A proline in a loop near the target's C-terminus marks this binding site, beside a helix that mixes hydrophobic and charged side chains. The target is an ArpU family phage transcriptional regulator from Lentilactobacillus hilgardii, and the binder is a 71-residue helical miniprotein. All structures and binding outcomes here are computer predictions, not measurements.

Target: MSTETINHQINQGATIKKAKQFLKEYDSWHLTTLRLRQASQIRVLSPVEEKQLAKASFECQVRQKTLDVMRETDDVSSLLADLLRWRYLCHWTVPKICQQLADKYQLGYLSERTYMRYQNHAILNFAILCPIDLLIQKN

Starting binder: EKLSSSEEAEEFEKALIREAEKAKEEGDKEKIQKIIIILFFILLFFLERGNRKEAKKAYKAFRKVKEIEYQ

In silico complex, binder last:
């Protein structure tokens, strides 16, 4: 995945901050889908509730599918997608993610400093790939 | 249903790129964002069916339109 043109035009720090918040919002959208799907099993949802479920489902899906696309790009992007999924969708601790990444990708040991560098890179790549506009331009 | 042949998908993707270039000239950022979303879902359509060749084409179109905003 070549991102060279976009990387020169964006404020990487601001973009990472916005995309990180976007990823953190997954929990709220996911909870909304669970509540409304459970309700739909015992009653008919109102038109407003159907629209809310569709919106929450889209918000969950766009995050998940962006990570799926990252996973299919190459081995580095697959590692970065796993990191984001485990951190933001599964809520694994940093030590657990470091251990699992090291085991799966045969890295031996993954330091916290290296993890943070990978995380920032992963978030930036996510923002570049995501169809929702998460990119902050340089001024 | 919507994208039953690769020729239809490729022509549609090329048309979307041309529309995005026109929208850039007109300063219509909203239209460019709509096109990006459409291309992303075309990409997903092919990925979910295991059609990696068509998924790569859709990905290139998606990336090209996303880059237009920043040229």

Residues belong to the binder unless marked as the target's. Each step is made on, and compared with, the best design so far, called the parent.

## Step 1: positions 41, 48, 66 and 70

With tryptophan in place of Phe41, asparagine in place of Glu48, phenylalanine in place of Lys66 and aspartate in place of Tyr70, the binder is thought to be far less able to bind. No reliable pose emerges. In the parent, Phe41 rests on target Phe58, Glu48 pairs with target Lys65, Lys66 hydrogen-bonds to the target backbone at Ala127, Ile128 and Cys130, and Tyr70 covers target Gln9, Leu135 and Gln137. Phenylalanine cannot make those hydrogen bonds, but no single change can be blamed.

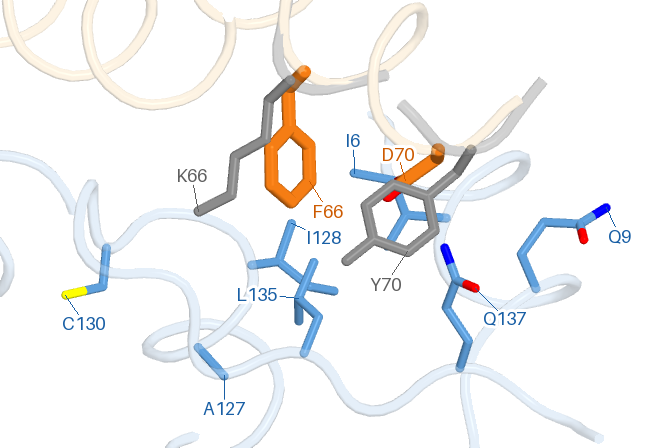
Phenylalanine in place of Lys66 and aspartate in place of Tyr70, overlaid on the parent's pose near target Ile128, Cys130 and Leu135, with old side chains gray, new ones orange and target residues blue. These views use one predicted model apiece and draw its polar contacts as dashes; the text goes by what most predictions agree on, which may be fewer bonds.

## Step 2: position 44

For valine in place of Leu44, the interface is predicted to bind far better. Both side chains lie against target Lys65 from the binder's second helix. Ile37 now reaches target Phe58, while Lys66 stops packing against target Ile128. The shorter side chain may let the helices settle together more comfortably. This variant becomes the parent.

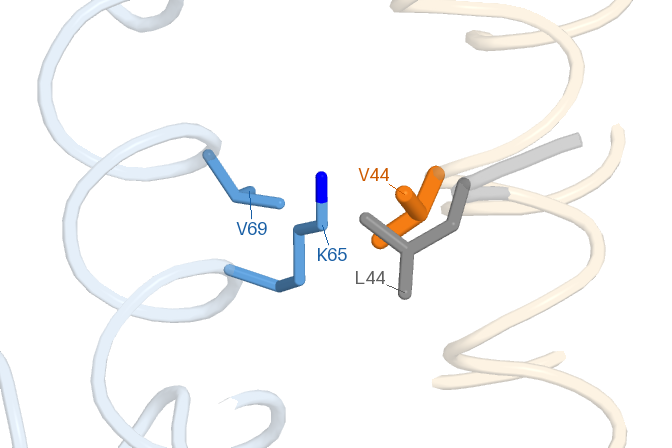
Valine in place of Leu44, with target Lys65 and Val69.

## Step 3: positions 43 and 44

The computed outcome of tyrosine in place of both Leu43 and Val44 is a large loss. Tyr43 still touches target Val69, and Tyr44 adds a hydrogen bond to target Asp68. However, the salt bridges from Glu48 to target Lys65 and from Arg52 to target Glu72 disappear, suggesting that the rings crowd this helix-to-helix contact.

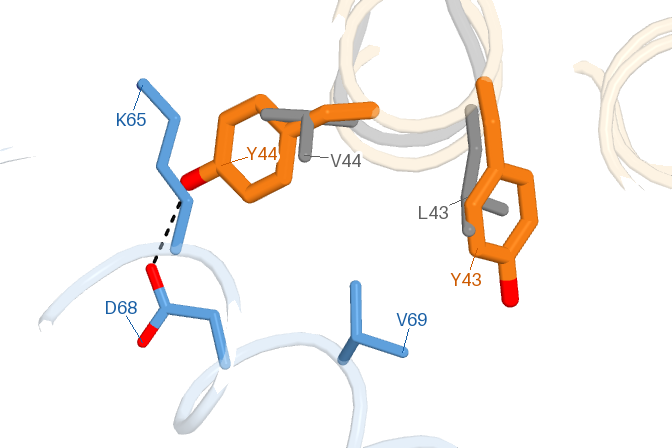
Tyrosine in place of Leu43 and Val44, with target Lys65, Asp68 and Val69.

## Step 4: position 48

Tryptophan in place of Glu48 is thought to leave the binder less able to bind. Glutamate pairs with target Lys65, despite sitting near the like charge of target Asp68. Tryptophan finds no lasting contact, so the salt bridge seems worth that repulsion.

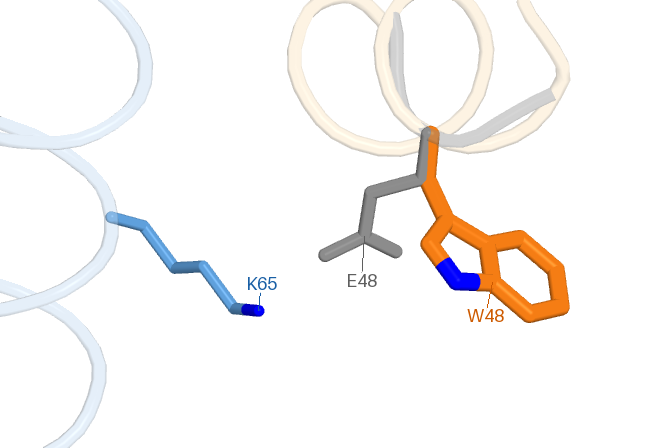
Tryptophan in place of Glu48, with target Lys65.

## Step 5: position 47

With lysine in place of Leu47, the modelled interface binds worse. Lysine keeps the contact with target Val69 and pairs with target Glu72, but Arg52 loses its own bridge to that glutamate. The change probably just trades one ion pair for another while giving up a good hydrophobic side chain.

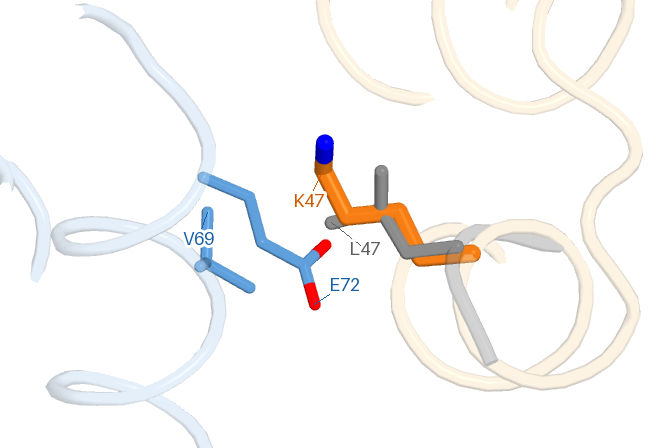
Lysine in place of Leu47, with target Val69 and Glu72.

## Step 6: positions 40 and 63

The predicted result of methionine in place of Phe40 and tyrosine in place of Arg63 is a large loss, with no dependable placement on the target. Phe40 spans target Lys65, Thr66, Val69 and Pro131, whereas Arg63 only grazes the surface. Losing that central ring is the likelier cause, though neither change is tested alone.

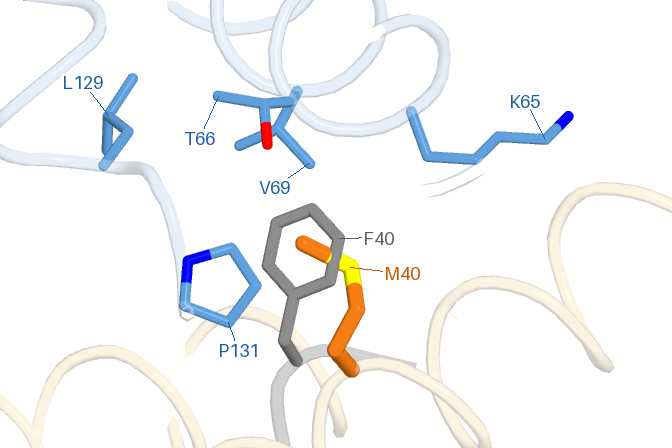
Methionine in place of Phe40, with target Lys65, Thr66, Val69 and Pro131.

## Step 7: positions 62 and 67

Leucine in place of Phe62, with asparagine in place of Glu67, is expected to weaken binding. From the third helix, Phe62 lies on target Leu129 and Pro131, and leucine holds neither steadily. Asn67 only brushes target Ile6, which Glu67 packs against. Both replacements seem short of reach.

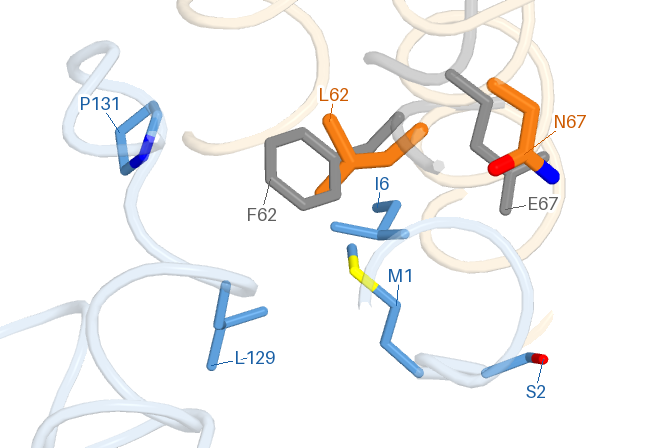
Leucine in place of Phe62 and asparagine in place of Glu67, with target Ile6, Leu129 and Pro131.

## Step 8: positions 40, 44, 63 and 69

For isoleucine in place of Phe40, glutamine in place of Val44, threonine in place of Arg63 and histidine in place of Glu69, the interface is predicted to bind far worse. The complex has no trustworthy arrangement. Arg63 and Glu69 hardly meet the target in the parent, so suspicion falls on the lost ring at 40 and the longer, polar side chain at 44.

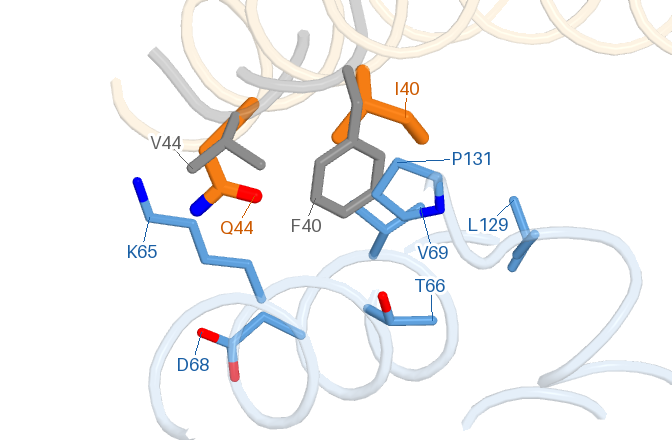
Isoleucine in place of Phe40 and glutamine in place of Val44, with target Lys65, Val69 and Pro131.

## Step 9: positions 37 and 47

The computed effect of leucine in place of Ile37 and glutamate in place of Leu47 is a large loss. Leu37 keeps target Phe58 and adds target Pro131, which looks harmless. Glu47 gives up target Val69 and brings a negative charge close to target Glu72, the more plausible problem.

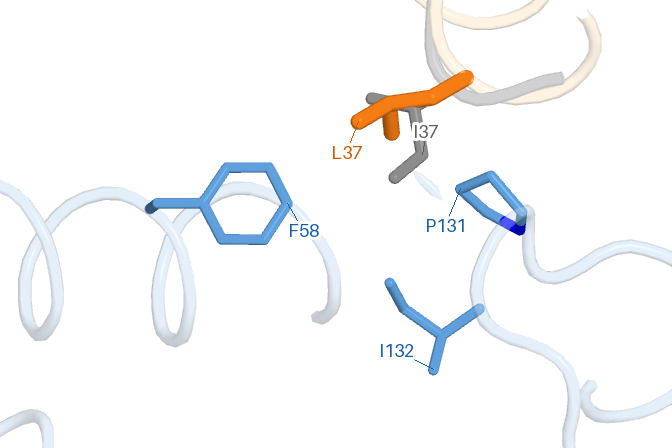
Leucine in place of Ile37, with target Phe58, Pro131 and Ile132.

## Step 10: positions 37, 41, 62 and 70

With valine in place of Ile37, leucine in place of Phe41, tyrosine in place of Phe62 and arginine in place of Tyr70, the binder is thought to be much less able to bind. Both smaller side chains let go of target Phe58. Tyr62 keeps its packing and adds hydrogen bonds to the target backbone. Arg70 keeps target Leu135 but loses target Asp133 and Gln137. Uncovering target Phe58 may be the main cost.

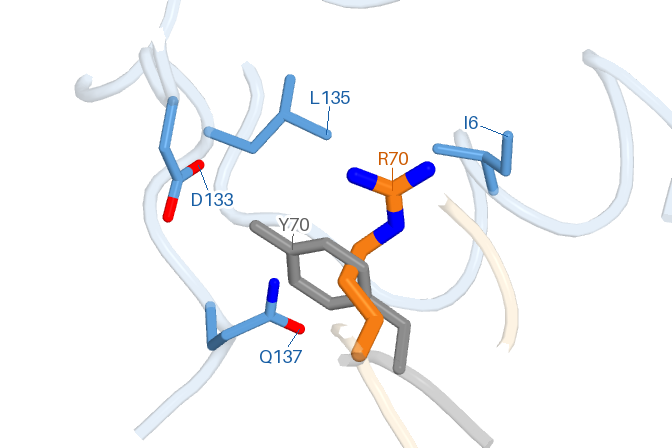
Arginine in place of Tyr70, with target Asp133, Leu135 and Gln137.

## Step 11: positions 4, 67, 69 and 70

For isoleucine in place of Ser4, valine in place of Glu67, leucine in place of Glu69 and arginine in place of Tyr70, the modelled interface binds better. The contacts do not explain why. Ile4 and Leu69 have no steady partner, Val67 trades target Ile6 for a glancing touch on target Met1, and Arg70 retains only target Leu135. All four changes pass into the new parent.

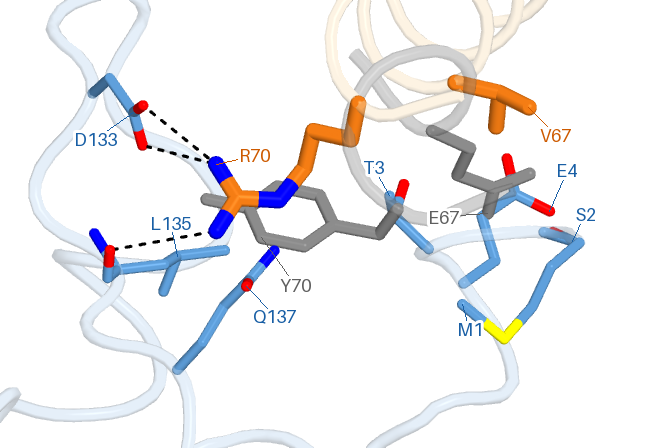
Arginine in place of Tyr70 and valine in place of Glu67, with target Met1, Asp133 and Leu135.

## Step 12: position 44

The predicted outcome of tryptophan in place of Val44 is a large loss. Beyond target Lys65, the ring touches target Val69 and hydrogen-bonds to target Asp68. Yet Leu43 loses target Val69, and the Glu48 salt bridge breaks. As in step 3, bulk here appears to displace the neighbours' contacts.

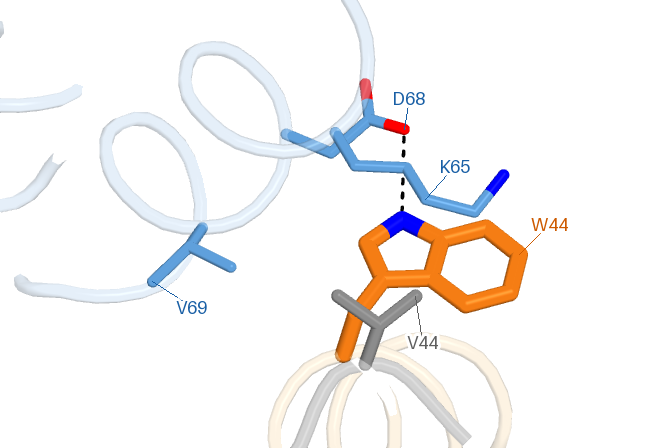
Tryptophan in place of Val44, with target Lys65, Asp68 and Val69.

## Step 13: positions 35 and 59

Valine in place of Ile35, with phenylalanine in place of Tyr59, is thought to leave the binder about as able to bind. Position 35 has no lasting target contact either way. Phe59 sits more firmly on target Leu129 and Arg70 gains target Gln137, while Phe41 slips off target Phe58. These shifts may cancel, and the parent stays.

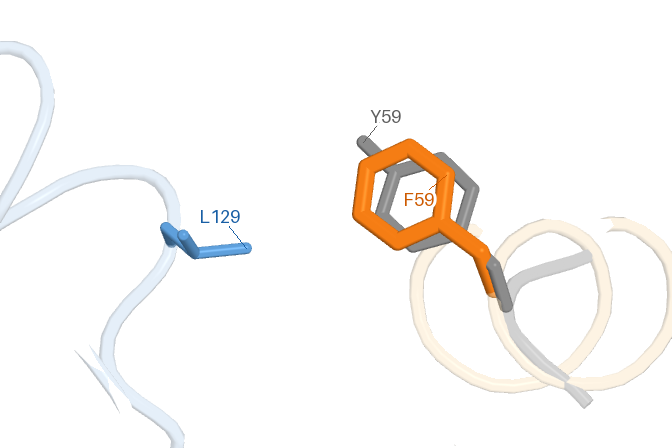
Phenylalanine in place of Tyr59, with target Leu129.

## Step 14: positions 36, 43, 48 and 70

With phenylalanine in place of Ile36, valine in place of Leu43, arginine in place of Glu48 and lysine in place of Arg70, the interface is computed to bind far worse. No convincing pose remains. The parent uses these positions to contact target Pro131, Val69, Lys65 and Leu135, respectively. Reversing the charge opposite target Lys65 is a reasonable suspect, but it is not isolated.

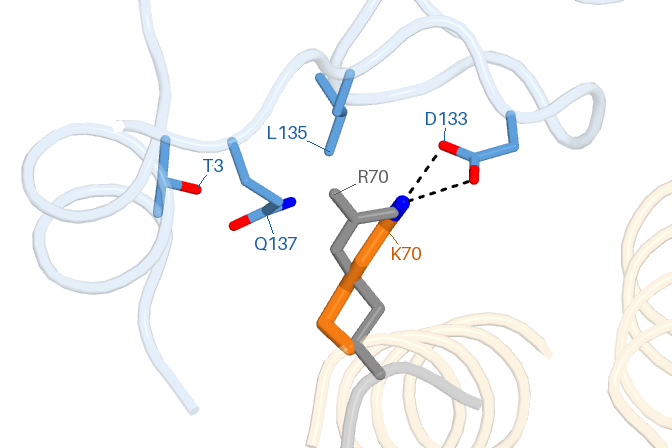
Lysine in place of Arg70, with target Asp133, Leu135 and Gln137.

## Step 15: position 59

The modelled outcome of phenylalanine in place of Tyr59, this time alone, is essentially no change. The ring again goes from grazing target Leu129 to resting on it, so the hydroxyl seems to matter little. The parent keeps its tyrosine.

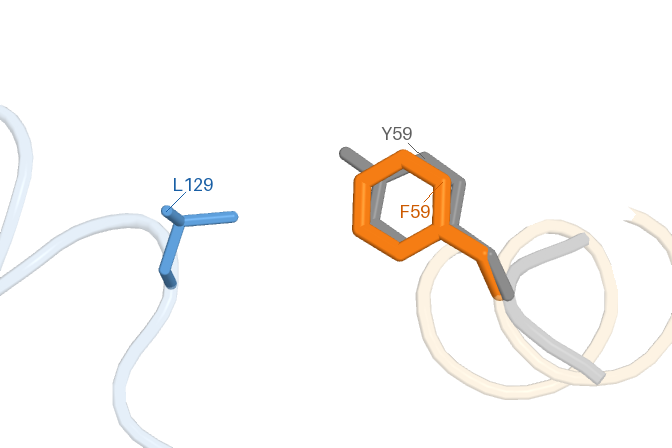
Phenylalanine in place of Tyr59, beside target Leu129.

## Step 16: positions 12 and 63

Alanine in place of Phe12, with methionine in place of Arg63, is thought to leave the binder better able to bind. Position 12, in the first helix, has no steady target contact. Met63 gives up arginine's hydrogen bond to the backbone of target Ile128 and only skims target Ile6 and Ile128. Elsewhere, Leu47, Tyr59 and Val67 gain packing on target Glu72, Leu129 and Met1, respectively. The binder may be seating better overall, though the credit cannot be divided. Both changes are kept.

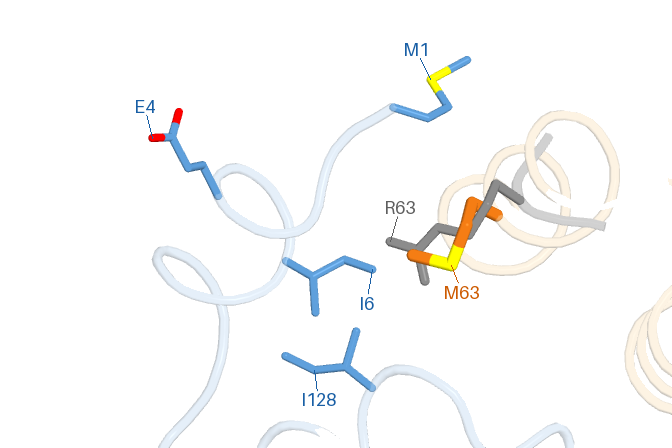
Methionine in place of Arg63, with target Met1, Ile6 and Ile128.

## What this target wants

The best design comes from step 16 and carries the changes of steps 2, 11 and 16. It has a confidently modelled interface and is predicted to bind far better than the starting binder.

Final binder: EKLISSEEAEEAEKALIREAEKAKEEGDKEKIQKIIIILFFILVFFLERGNRKEAKKAYKAFMKVKVILRQ

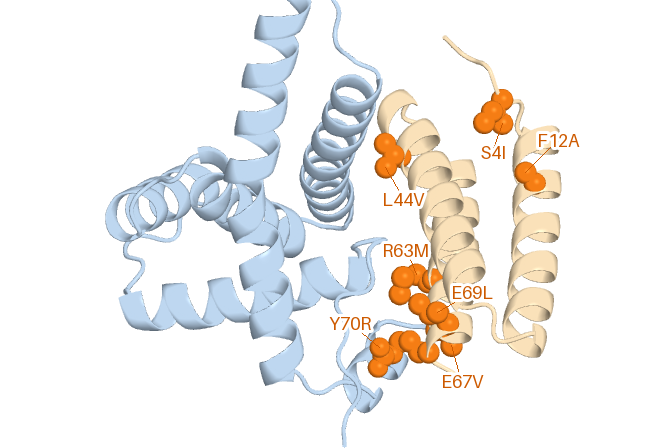
The final complex, with the target pale blue, the binder pale orange and side chains that differ from the start as orange spheres.

The predictions favor a hydrophobic core with Phe40 between the target's helix and target Pro131, and Ile36 and an aromatic ring at 62 against that proline. Ile37 and Phe41 cover target Phe58, while Leu43 and Leu47 cover target Val69. Much of this support comes from combined changes. The clearest single lesson is position 44, where small, hydrophobic valine outperforms both leucine and tryptophan.

Around that core, the models favor Glu48 opposite target Lys65, Arg52 opposite target Glu72, and Lys66 donating hydrogen bonds to the target backbone. Position 59 accepts tyrosine or phenylalanine. They disfavor bulk at 44, charge at 47, loss of the acid at 48 and, more tentatively, smaller side chains at 37, 40, 41 and 62. A new hydrogen bond or salt bridge is not expected to help when it displaces contacts already there.